The target was a type II secretion system GspF domain-containing protein from Lentisphaerota, possibly a single domain of it, and the binder was an antibody Fv. All structures and binding outcomes here are computer predictions, not measurements.

Target: MNLPDKQQRNARFWRKFLRLTRGRVPVLRTLEVVAGEENDAAFRAVISSIKEAMEQGTSMSQALRKYPSEFSASVIELVGMAEKSGAWDEILREIVDGLSEGTFE

Starting design: VH: EVQLVESGGGLVQPKGSLKLSCAASGFYFSVYSMNWVRQAPGKGLEWVARIKNKHSNYVTYYADSVKDRFTISRDDSQSMLYLQMNNLKTEDTAMYYCVRLPRGYWGQGTSVTVSS VL: DIQMTQSPASLSASVGETVTITCRASGNVNGRLAWFQQKQGKSPQLLVYNANNLGDGVPSRFSGSGSGTQYSLKINSLQPEDFGSYYCQHLYGSSYTFGGGTKLEIK

Heavy-chain (HC) and light-chain (LC) residues are numbered sequentially along each chain, and target residues carry no chain label.

In the starting design, the first baseline, HC Y28 and V31 lay on a helical patch around L78, while HC Y32 hydrogen-bonded to E94. HC S33 paired backbone to backbone with T103 in the target's C-terminal tail. CDR-H2 engaged S74, E77 and the tail, HC R103 formed salt bridges with D97 and E101, and the LC touched S100 and E101.

## Variant 1: HC Y28F/V31F

In CDR-H1, HC Y28 rested on L78, M81, I91 and E94, and HC V31 on S74, E77, L78 and F104. Phenylalanine at both sites had a negative predicted effect. HC F28 kept the tyrosine's contacts and HC F31 reached M81, but positions 31 and 32 both lost F104, so the loop may have gripped the tail less well.

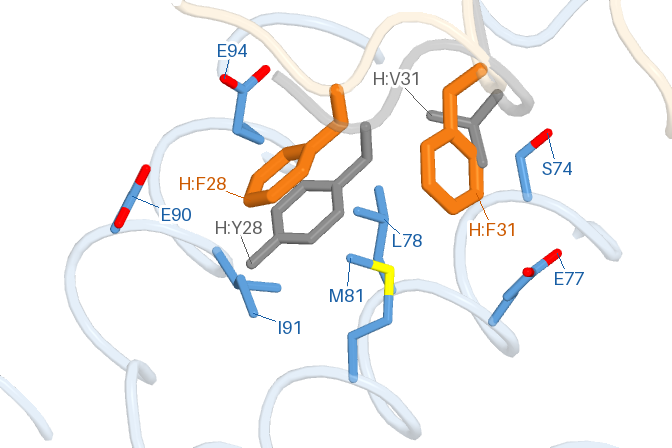
HC Y28F/V31F near S74, E77, L78, M81, I91 and E94, with old side chains in gray, new ones in orange and target residues in blue. Here and below, any dashes link polar atoms that lie close in one sampled model; the discussion ignores those that don't recur across predictions.

## Variant 2: HC Y28S/L101V

This variant removed the HC Y28 ring from the L78/M81/I91 patch and shortened HC L101 in CDR-H3, which only grazed T103. The predicted effect was positive, and both mutations entered the baseline. HC S28 hydrogen-bonded to E94 through side chain and backbone, HC V101 made no persistent contact, and LC N50 gained a bond to the E101 backbone. The polar contacts may have outweighed the lost packing, though neither mutation was tested alone.

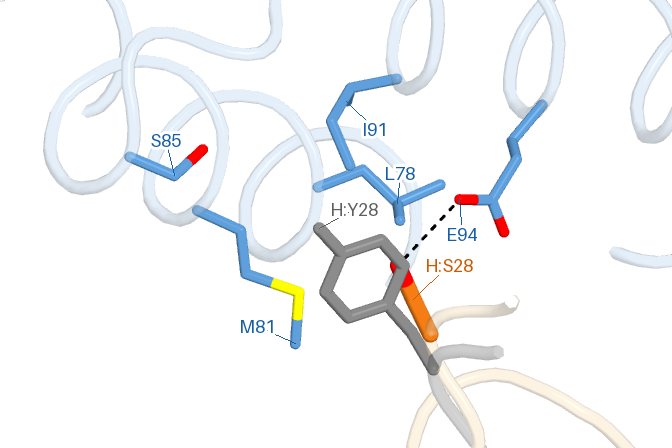
HC Y28S beside L78, M81, S85, I91 and E94.

## Variant 3: HC S28F/R103K

HC S28 bonded to E94, and HC R103 in CDR-H3 formed a salt bridge with E101. Replacing them gave a strongly negative predicted effect. The complex could not be modelled reliably, leaving no contacts to explain why.

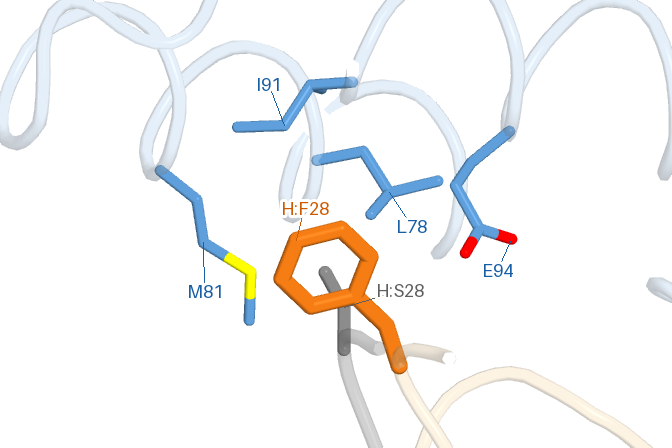
HC S28F with L78, M81, I91 and E94.

## Variant 4: HC S28F/V31F

Phenylalanines replaced HC S28, which bonded to E94, and HC V31, which touched S74, E77 and L78. The effect on predicted binding was large and negative. Both rings reached L78 and M81, but position 28 lost its bonds to E94, HC S30 lost E77, and LC Y49 and N50 lost E101. Extra packing and a new salt bridge from HC R100 to E101 apparently did not compensate.

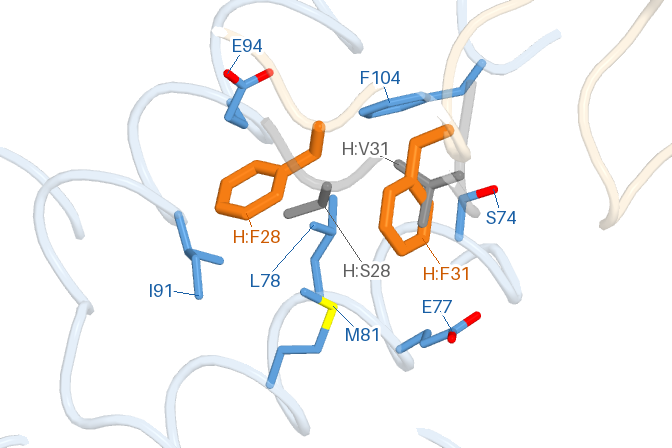
HC S28F/V31F among S74, E77, L78, M81, I91, E94 and F104.

## Variant 5: HC H55S, LC R32Y

HC H55 in CDR-H2 lay against A73 and S74 and hydrogen-bonded to E77, while LC R32 in CDR-L1 paired with E105. The predicted effect was sharply negative, and no dependable binding mode emerged. Losing partners for both glutamates at once is a plausible cause.

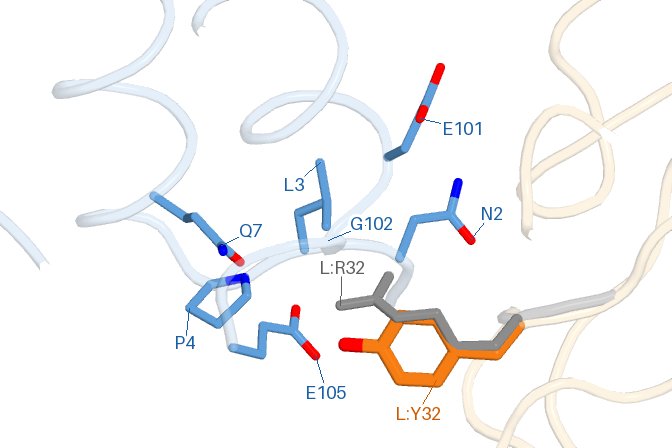
LC R32Y, laid onto the baseline's pose, near N2, L3, P4, Q7, E101 and E105.

## Variant 6: HC S28F, LC G31N

The E94-bonding HC S28 was mutated along with LC G31, a CDR-L1 residue that brushed M1. The predicted effect came out negative. HC F28 covered the hydrophobic patch and LC N31 hydrogen-bonded to N2. These gains may not have repaid the lost bonds from position 28 to E94 and from LC N50 to E101.

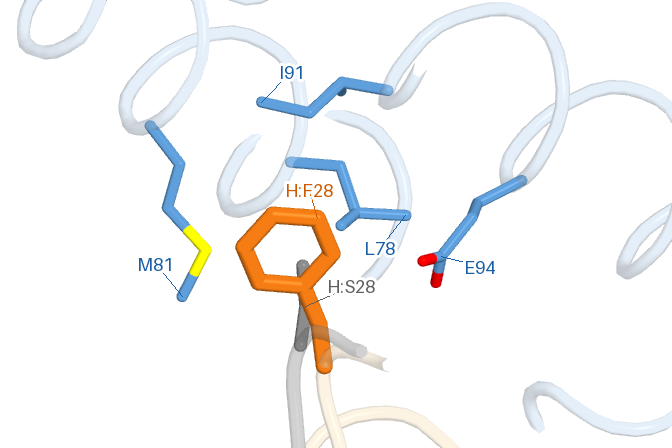
HC S28F against L78, M81, I91 and E94.

## Variant 7: HC Y32F/P102E, LC N50Q

HC Y32 bonded to E94 and touched T103, HC P102 in CDR-H3 rested on E101, and LC N50 in CDR-L2 bonded to the S100 and E101 backbone. Together, the mutations had a strongly negative predicted effect, and the binder's placement became uncertain. Removing the tyrosine hydroxyl or putting an acid beside E101 could each have contributed.

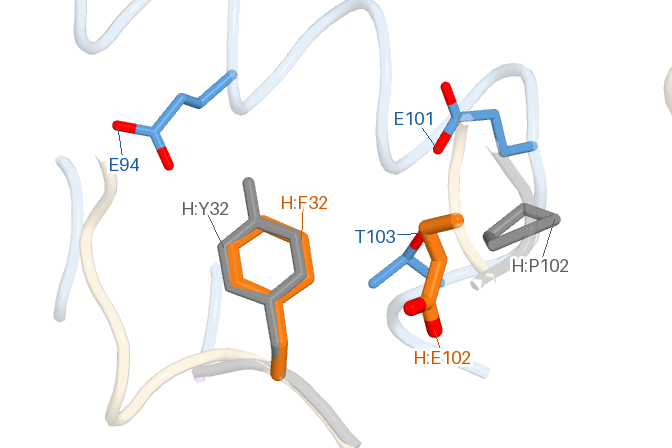
HC Y32F/P102E, laid onto the baseline's pose, with E94, E101 and T103.

## Variant 8: HC Y32M/H55N

This pair replaced HC Y32, which contacted E94 and T103, and HC H55, which contacted A73, S74 and E77. A large negative effect was predicted. HC N55 hydrogen-bonded to S74 and E77, but HC M32 merely lay against E94 and F104. The binder shifted, and HC K54 lost its salt bridge to E77. As with phenylalanine, position 32 lacked a side-chain donor for E94, which may have mattered.

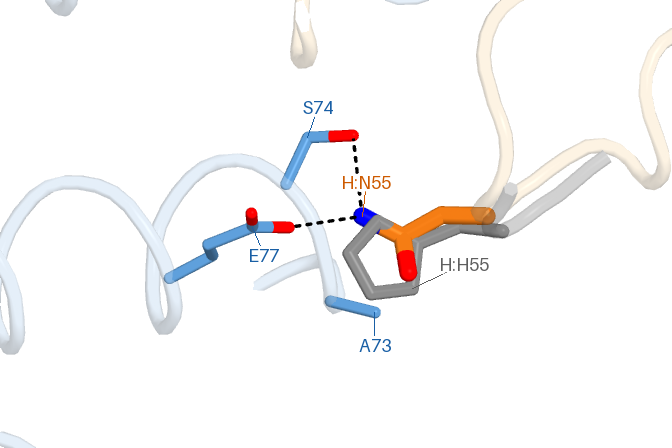
HC H55N beside A73, S74 and E77.

## Variant 9: HC S28F/Y32H/R103K

HC S28 and Y32 both hydrogen-bonded to E94, and HC R103 paired with E101. Changing all three had a positive predicted effect, and this variant became the baseline.

The binder shifted, and HC H32 bonded to both E94 and T103 while touching F104. HC F28 covered L78, M81 and I91 yet kept a backbone bond to E94, and HC K103 paired with D97. HC S33 gained a backbone bond to T103, and HC R50 replaced LC R32 as the salt-bridge partner of E105.

Only Y32H separated this variant from variant 3, so histidine made the difference in this background. Its compact polar ring probably let CDR-H1 fit the helices and tail together.

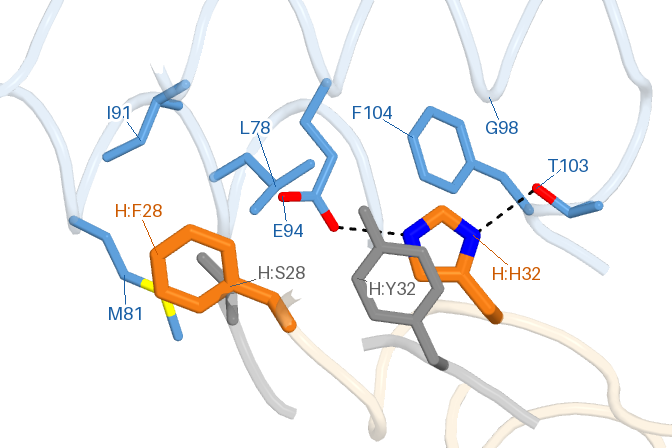
HC S28F/Y32H with L78, M81, I91, E94, T103 and F104.

## Variant 10: HC F28W/S33F

Larger side chains replaced HC F28, on the hydrophobic patch, and HC S33, which paired with the T103 backbone and touched E105. The predicted effect was heavily negative. HC W28 reached E90 but lost the backbone bond to E94, and HC F33 only leaned on T103. HC H32 lost its T103 bond, and HC R50 and K52 lost E105, suggesting that the added bulk unseated the tail.

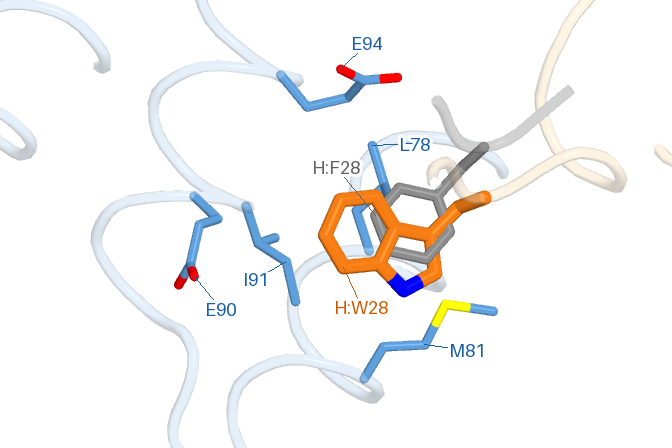
HC F28W near L78, M81, E90, I91 and E94.

## Variant 11: HC V31F/S56K

HC V31 touched S74, L78 and F104, and HC S56 in CDR-H2 touched E105. For this pair the predicted effect was positive, and both mutations were carried forward. HC F31 extended to E77 and M81 while keeping F104. HC K56 formed a salt bridge with E105 as HC R50 moved to that residue's backbone, and HC N53 bonded to the F104 backbone.

V31F had appeared in two losing variants, both with HC Y32. The ring may have fitted better beside histidine, or the lysine may have supplied the gain.

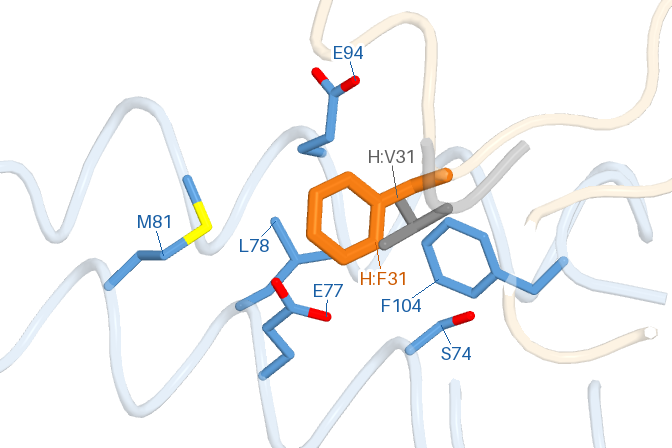
HC V31F among S74, E77, L78, M81, E94 and F104.

## Variant 12: HC N53T, LC N50Y

HC N53 in CDR-H2 linked S74 to the F104 backbone through hydrogen bonds, and LC N50 bonded to the S100 backbone. Mutating both was strongly negative for predicted binding. LC Y50 engaged E101 instead, but HC T53 only skimmed T103 and F104, and LC R32 lost P4 and S100. Threonine was probably too short to span helix and tail.

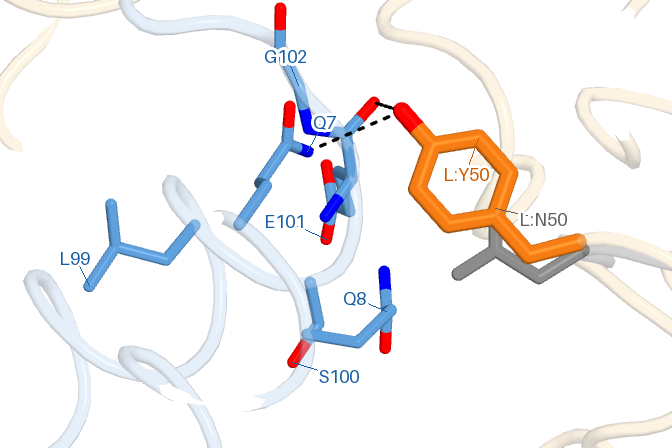
LC N50Y near Q7, Q8, S100, E101 and G102.

## Variant 13: HC F31M/N53T

HC F31 contacted S74, E77, L78, M81 and F104, next to HC N53 with its bonds to S74 and F104. The predicted effect was negative by a wide margin. HC M31 gained a backbone bond to S74 but lost M81, and HC T53 again made only glancing contact. The repeated loss with N53T suggested that the asparagine mattered, although it was never changed alone.

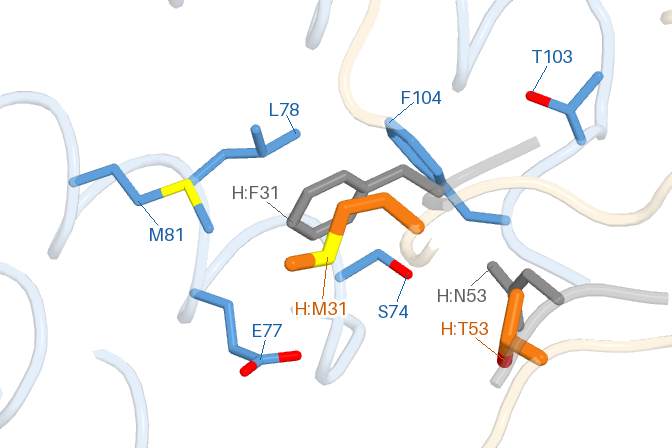
HC F31M/N53T with S74, E77, L78, M81, T103 and F104.

## Variant 14: HC S33I/R50Y

HC S33 and R50 held the tail's backbone at T103 and E105, respectively. Their replacement produced a large negative predicted effect. HC I33 touched T103 without the backbone bond, HC Y50 made no lasting contact, and HC N53 lost F104. HC K52 and LC R32 picked up E105, but apparently could not make up for the disrupted bonds.

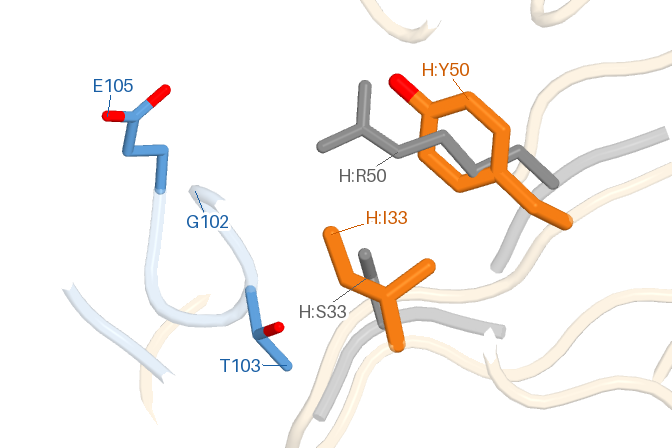
HC S33I/R50Y beside G102, T103 and E105.

## Variant 15: HC S33G/R100I, LC Y92R

HC S33 paired with the T103 backbone, HC R100 in CDR-H3 formed a salt bridge with E101 and touched T103, and LC Y92 in CDR-L3 rested on P4. The combined predicted effect was strongly negative. HC G33 kept the backbone bond, but HC I100 retained only T103 and LC R92 lost steady contact. HC K103 moved from D97 to E101, so poorer coverage of the acidic surface may have contributed.

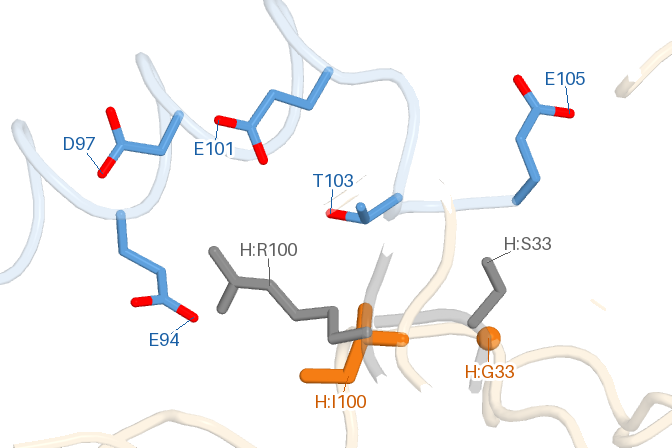
HC S33G/R100I with E94, D97, E101, T103 and E105.

## The final design

Variant 11 was the best overall, with a confidently modelled interface and far better predicted binding than the start. It carried HC Y28F/V31F/Y32H/S56K/L101V/R103K and an unchanged LC.

Final design: VH: EVQLVESGGGLVQPKGSLKLSCAASGFFFSFHSMNWVRQAPGKGLEWVARIKNKHKNYVTYYADSVKDRFTISRDDSQSMLYLQMNNLKTEDTAMYYCVRVPKGYWGQGTSVTVSS VL: DIQMTQSPASLSASVGETVTITCRASGNVNGRLAWFQQKQGKSPQLLVYNANNLGDGVPSRFSGSGSGTQYSLKINSLQPEDFGSYYCQHLYGSSYTFGGGTKLEIK

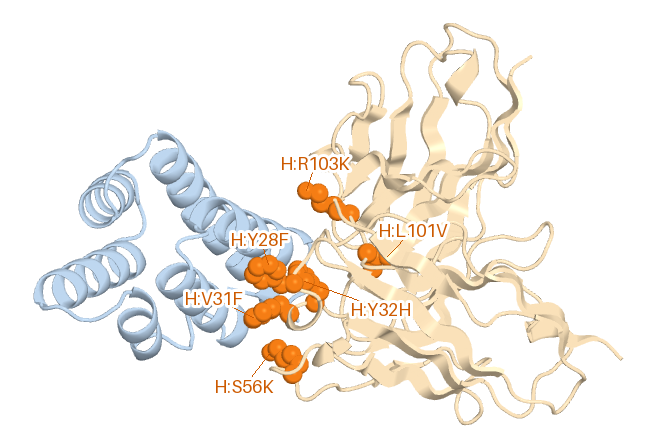
The whole final complex, with the target in pale blue, the binder in pale orange and side chains that differ from the start as orange spheres.

## What the target wants

Because mutations always came in groups, most single-position preferences remain inferences. The predictions favored phenylalanines at HC 28 and 31 over the patch around L78 and M81, but only alongside histidine at HC 32, which bonded to E94 and T103. With tyrosine there, the best design had serine at HC 28.

Along the tail, they favored a small residue at HC 33 for backbone pairing with T103, and asparagine at HC 53 to link S74 with F104. The acidic surface suited basic or hydrogen-bonding partners: HC K54 and H55 for E77, HC K103 for D97, HC R100 for E101, and HC R50 and K56 for E105. At the edge, LC R32 and N50 held the S100 backbone, and LC Y92 covered P4.

The predictions argued against bulk at HC 33, a nonpolar residue at HC 32, threonine at HC 53, an acid beside E101, and trading hydrogen bonds or salt bridges for packing alone.